Changing a minibinder against a bacterial YdhG-like protein

The target is a bacterial YdhG-like domain-containing protein: MPALDPRIDTYIANSAAFAQPILLHLRAVVHQACPDVAETIKWSKPFFLYQGMLCHMAAFKAHCIFGFWKGEELLAPADNKAGEAMGHFGRLTAVADLPAVDVLESYIWQAMALNAQK

The starting design is a 72-residue minibinder: SKQEEYEKLMDEIEELPPEERKKIIMEMAEEFKRLGIIKNLPKKSDYEEEDDWIDHVAIVVYQSGDNYLEKQ

The predicted pose of the binder on its target:
Amino acid sequence: MPALDPRIDTYIANSAAFAQPILLHLRAVVHQACPDVAETIKWSKPFFLYQGMLCHMAAFKAHCIFGFWKGEELLAPADNKAGEAMGHFGRLTAVADLPAVDVLESYIWQAMALNAQK
Amino acid sequence: SKQEEYEKLMDEIEELPPEERKKIIMEMAEEFKRLGIIKNLPKKSDYEEEDDWIDHVAIVVYQSGDNYLEKQ
């Protein structure tokens, strides 16, 4: 069974209506790519752990962010905005702002491999 | 280790009263930017709420610990 933290359920439920489908989608893709992932709350935001910090997501009033802990180390396609202040994929206002699921999974697998090296 | 000490520091800052936490995070963010550890900070103008902006800055500071410790 996936390791779910009910504090993240609460976080998503309390986020703005536009953000809820984005956060649910990100959470699902992370668990699909990383079945052993653990969840926690850090600085009041959802964090995902796999042999260390893997990635995080947040919802704000008008947008969401999704970022990889080792984002600057990822070898990623042109849509990788590693080091961007707005998170790895910029300002997210809809699921369509994210790359396709298989592209997201590829980033997640790269981040998992970086953690495993350490 | 230095990483464990940084994570403990960040946990302690998280537990501070909100105005103290905000002040310390912003001071750390400005210092990390001055040192070149943080290249781009979240812009206040991208946020409807100041507290959301501060929260995002806090994540960036937290994430920057490995680079900060390496330069120290």

The site combines strands and loops. Binder helices 1 and 2 gather around target W43, helix 3 runs past target F60, K45 and W69, and the loop before it reaches target K61 and R91. Target residues are always labelled as such, and all others belong to the binder.

The structures here, and every verdict on whether binding rises, falls or holds, are computed rather than measured. Each variant is built on and compared with the baseline, the best design so far, and its replacements are kept only if it does better.

Problem: What do K2E in helix 1 and N40Y in the loop do?

Solution: Predicted binding is about the same. Position 2 has no lasting target contact with either charge. N40 only grazes target G83 and A85, while the larger tyrosine rests on target E84 without evident benefit.

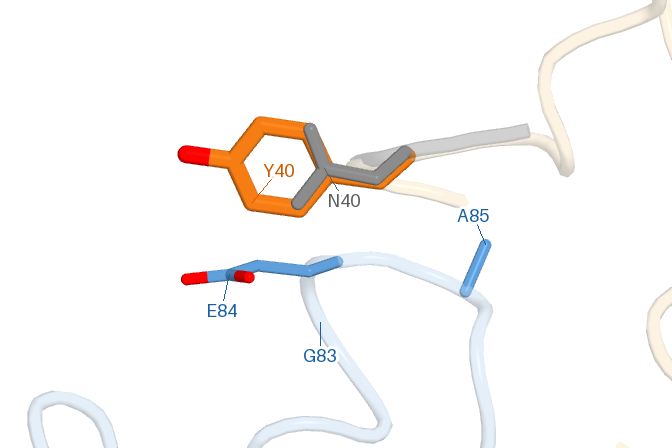
N40Y beside target G83, E84 and A85, with the old side chain gray, the new one orange and target residues blue. Each close-up shows one of several predicted models, with close polar atoms joined by dashes; the discussion ignores those that don't recur across predictions.

Problem: How does E49D in the loop fare with H56Q in helix 3?

Solution: The modelled interface holds level. The shorter D49 loses the salt bridge to target K61, and Q56 keeps target F60 but leaves target I65, A85 and M86. New bonds, from D52 to target K45 and D55 to target S44, may compensate.

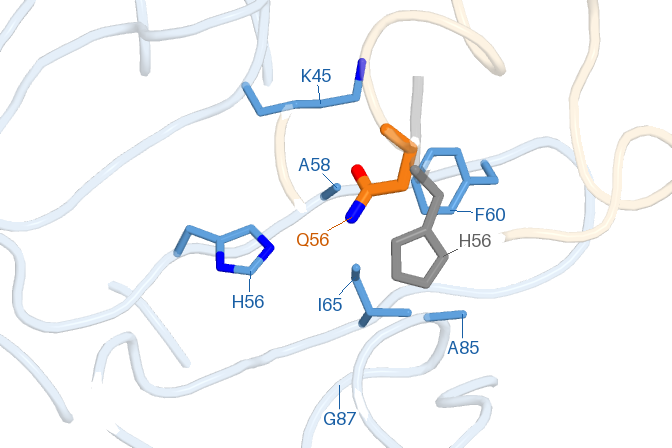
H56Q among target F60, I65 and A85.

Problem: What follows from D52V and I59Q, both in helix 3?

Solution: This variant is predicted to bind far more weakly. Valine cannot make the side-chain hydrogen bond that D52 forms with the backbone of target K61. Q59 adds contact with target F47 and a hydrogen bond to target H56, but burying its polar amide may cost more than these repay. Either replacement could be responsible.

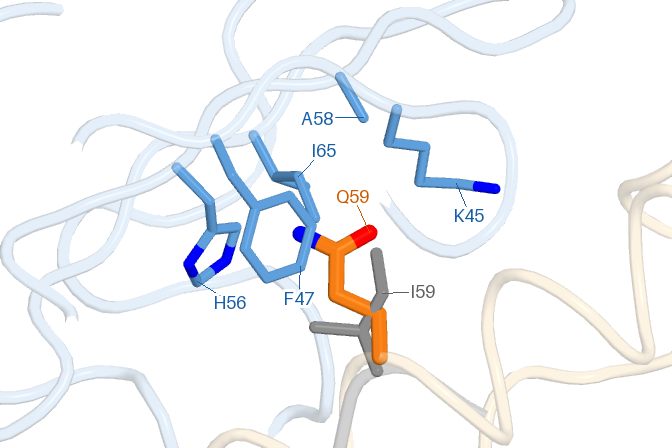
I59Q with target K45, F47 and H56.

Problem: What if the loop takes two aromatics, L41F and D46W?

Solution: Predicted binding hardly moves. Position 41 still just brushes target A85. W46 adds contact with that alanine and keeps the hydrogen bond to target R91, which uses the binder's backbone and so needs no aspartate.

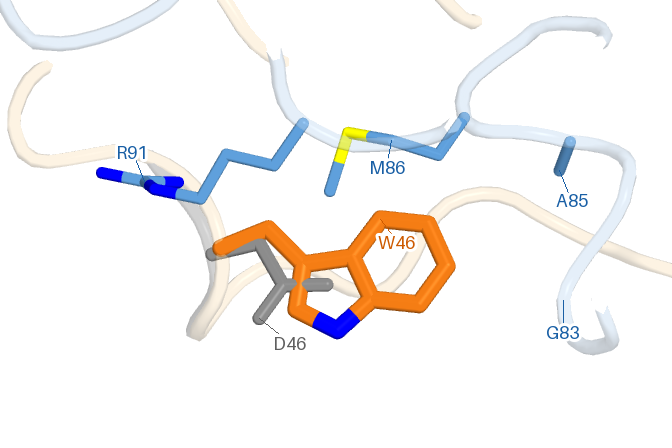
D46W beside target A85, M86 and R91.

Problem: How do H56Y and Y62M in helix 3 compare?

Solution: The variant is a comparable predicted binder. Y56 hydrogen-bonds to target H56 instead of the backbone of target A85. Flexible, nonpolar M62 keeps the old tyrosine's partners and adds target F47, suggesting that a ring is optional here.

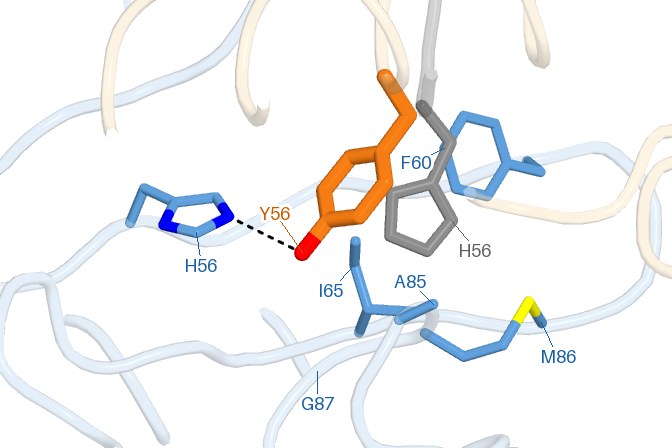
Binder H56Y with target H56, F60 and I65.

Problem: What comes of D46F in the loop and D52W in helix 3?

Solution: The modelled interface deteriorates sharply. The rings lie against target M86 and F60 respectively, but hydrogen bonds to target R91 and K61 disappear. Each bond is also lost in an earlier, neutral variant, so neither loss alone readily explains the drop.

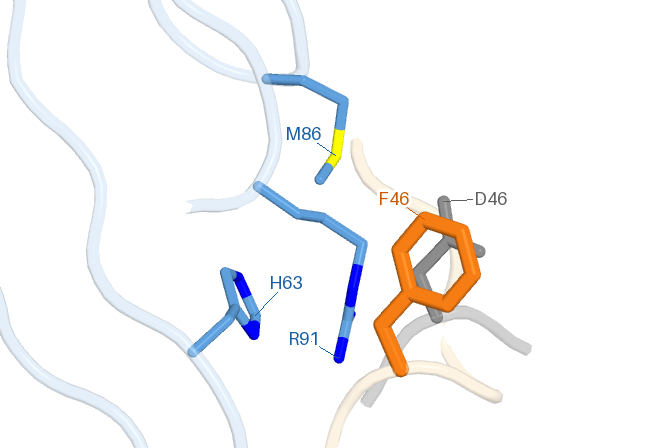
D46F near target H63, M86 and R91.

Problem: What happens with I25F in helix 2 and I59F in helix 3?

Solution: Predicted binding is much weaker. F25 still touches target W43, but I13 and R21 lose that tryptophan, and E14 loses its hydrogen bond to the tryptophan's backbone. F59 trades target K45 for target F47. The bulkier rings may disturb a close fit.

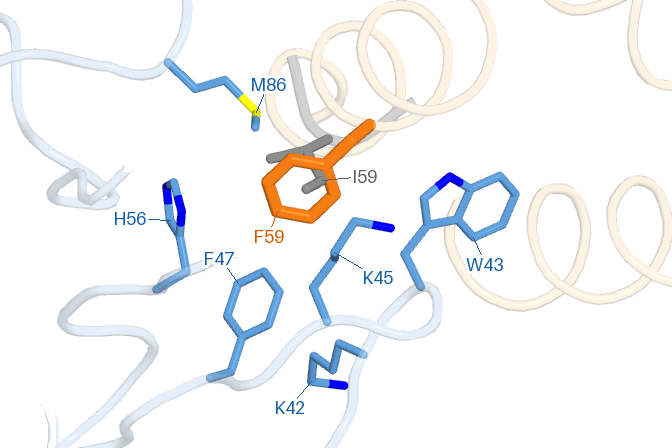
I59F among target W43, K45, F47 and H56.

Problem: What about N40T and L41F in the loop?

Solution: The variant is predicted to bind about as well. T40 settles against target G83, while F41 again only skims target A85. This stretch appears peripheral.

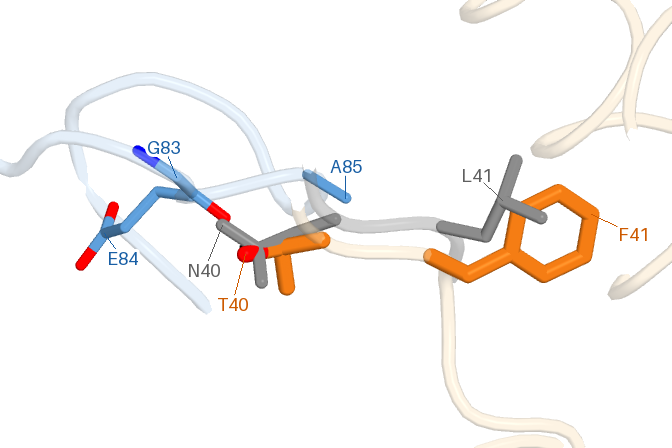
N40T and L41F beside target G83, E84 and A85.

Problem: What do E15K in helix 1 and R34K in helix 2 bring?

Solution: Predicted binding is essentially unchanged. One replacement reverses a charge and the other preserves it, but neither position steadily touches the target before or after.

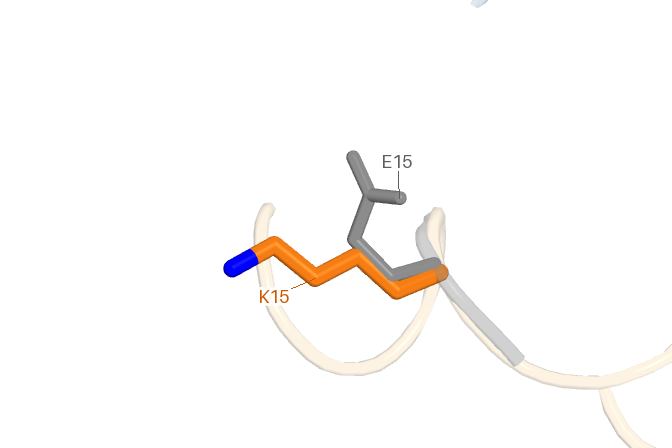
E15K, with no target residue close enough to draw.

Problem: How does E14Q in helix 1 fare with I25T in helix 2?

Solution: This is a poorer predicted binder. Q14 stays against target W43 but loses the hydrogen bond to its backbone, and the smaller, more polar T25 scarcely reaches that residue. Both plausibly loosen the hold on the tryptophan.

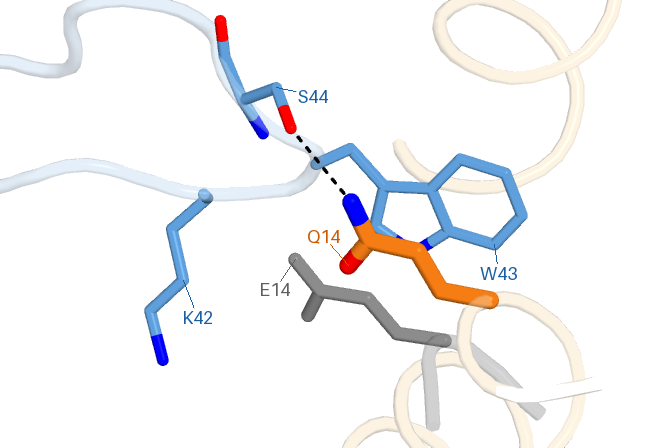
E14Q with target K42, W43 and S44.

Problem: What if helix 3 carries Y62V and Q63L?

Solution: The modelled interface is about as good. The smaller V62 keeps target W43 and M53 but loses target K42 and W69. Leucine cannot form glutamine's hydrogen bonds to the backbone of target F68 and W69, though it lies against target H56 and W69, perhaps making up the difference.

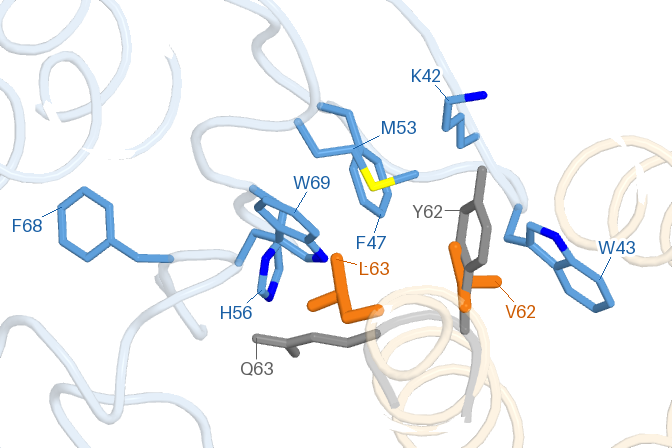
Y62V and Q63L among target W43, M53, H56 and W69.

Problem: And if those positions take Y62M and Q63K?

Solution: Predicted binding stays level. M62 again adds target F47, while K63 keeps the hydrogen bond to the backbone of target W69 and reaches target M86. In the loop, D46 switches its backbone bond from target R91 to target K61.

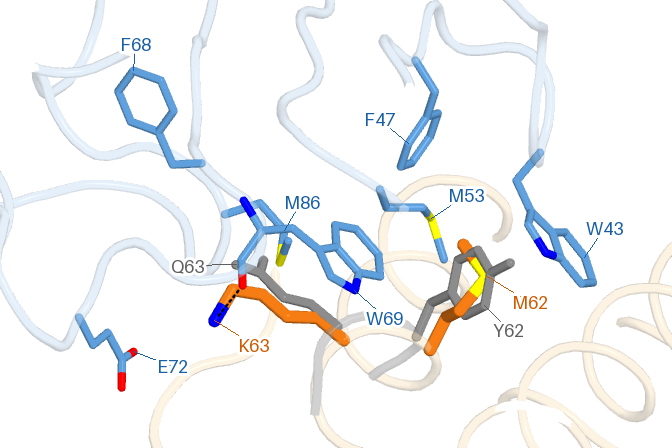
Y62M and Q63K with target W43, F47, W69 and M86.

Problem: What results from D52Y and Q63R in helix 3?

Solution: The variant is predicted to bind more tightly, and it replaces the starting design as the baseline. Y52 only grazes target K45, and R63 lies against target W69 and E84, both giving up their predecessors' hydrogen bonds. Farther along the helix, however, D66 and N67 now hydrogen-bond to target W69, and E70 forms a salt bridge with target K70. This newly engaged stretch may explain the gain, which cannot be assigned to either replacement alone.

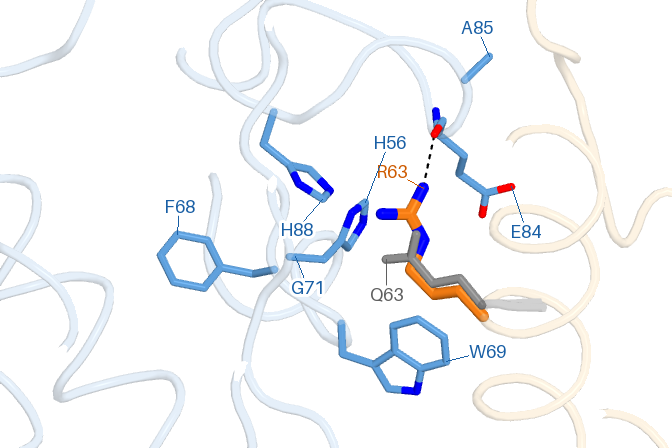
Q63R near target F68, W69 and E84.

Problem: What do M10L in helix 1 and N67E in helix 3 do?

Solution: They yield a far poorer predicted binder. Branched L10 hardly reaches target W43, where methionine rests, and E67 loses asparagine's hydrogen bond to the backbone of target W69. The binder shifts, shedding contacts with target F60, K61 and K45, perhaps because two anchors loosen together.

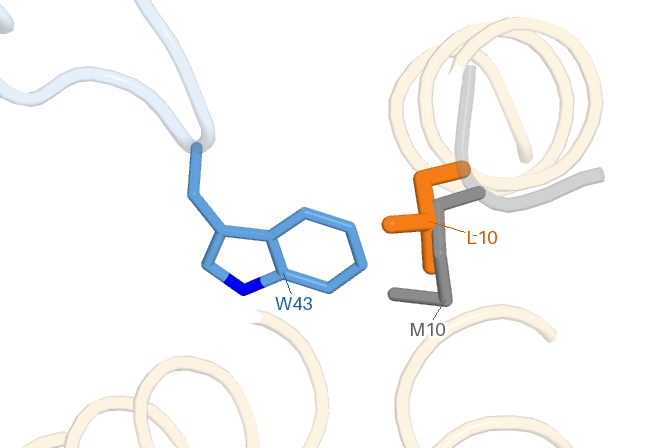
M10L beside target W43.

Problem: How does E14W in helix 1 fare with R63W in helix 3?

Solution: Predicted binding is far weaker. W63 finds new partners, including target H56 and I65, but the binder moves. W14 lacks glutamate's hydrogen bond to target W43, and I13, R21 and I25 all leave that residue. The new contacts apparently cannot repay those losses.

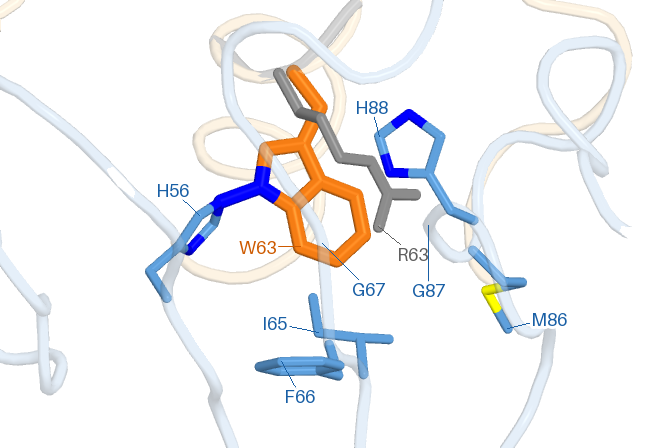
R63W near target H56, I65 and M86, with the old binder laid onto the new pose.

Problem: What follows from I25L in helix 2 and L41V in the loop?

Solution: The modelled interface deteriorates greatly. L25 still meets target W43, and V41 loses only a faint touch on target A85. Yet the bonds from D66, N67 and E70 to target W69 and K70 vanish. That loss probably matters, though the local contacts do not explain it.

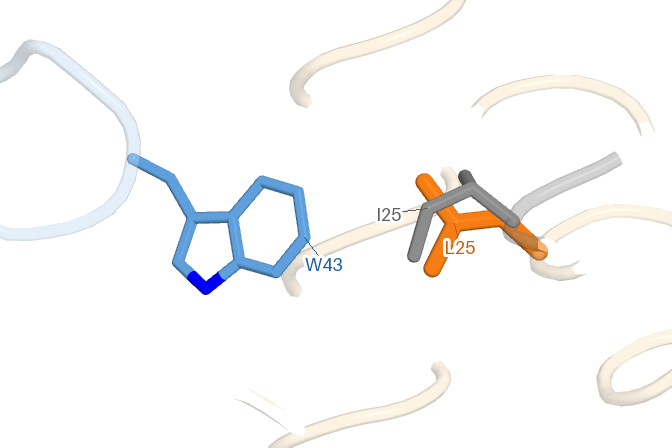
I25L beside target W43.

Problem: What comes of P18K in helix 2 and L69F in helix 3?

Solution: Predicted binding is stronger, and both replacements join the baseline. Neither position steadily contacts the target, before or after. Elsewhere, Y47 gains a hydrogen bond to target H63, and D11 loses its salt bridge with target K42. The effect may be indirect, and the contacts leave its cause unclear.

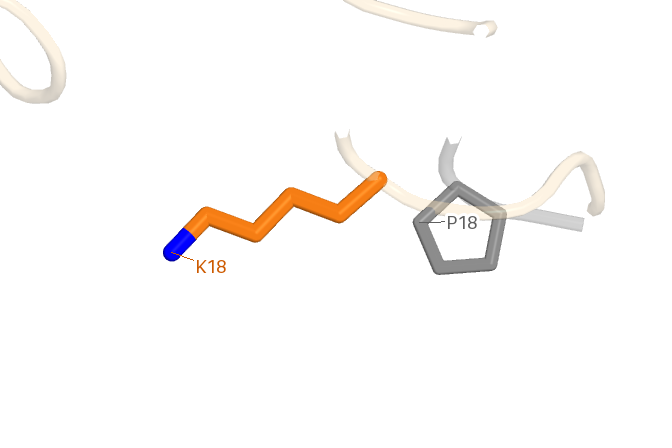
P18K, with no target residue within drawing range.

The best design carries P18K, D52Y, Q63R and L69F, and is a far better predicted binder than the start, with a confidently modelled interface: SKQEEYEKLMDEIEELPKEERKKIIMEMAEEFKRLGIIKNLPKKSDYEEEDYWIDHVAIVVYRSGDNYFEKQ

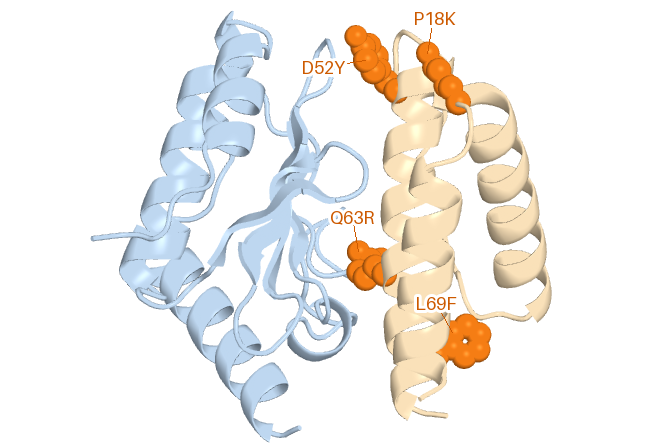
The final complex, with the target pale blue, the binder pale orange and side chains that differ from the start as orange spheres.

The predictions favor a binder that holds both target W43 and target W69. Around target W43, that means nonpolar M10, I13, I25 and A58, supported by R21 and Y62, with E14 bonding to the target backbone. Target W69 suits packing from Y62 and the long R63, plus hydrogen bonds from polar D66 and N67, while acidic E70 pairs with target K70. Elsewhere in the final model, the rings of Y47, Y52 and H56 meet target F60, acidic E48 and D55 pair with target K61 and K45 respectively, and I59 rests on target K45.

The predictions tolerate several side chains at positions 40, 56 and 62. They argue against replacing M10, E14, I25, I59 or N67, even with similar residues, and against valine or tryptophan at 52, although each warning comes from paired replacements. Above all, they disfavor gaining new contacts at the expense of the fit around target W43.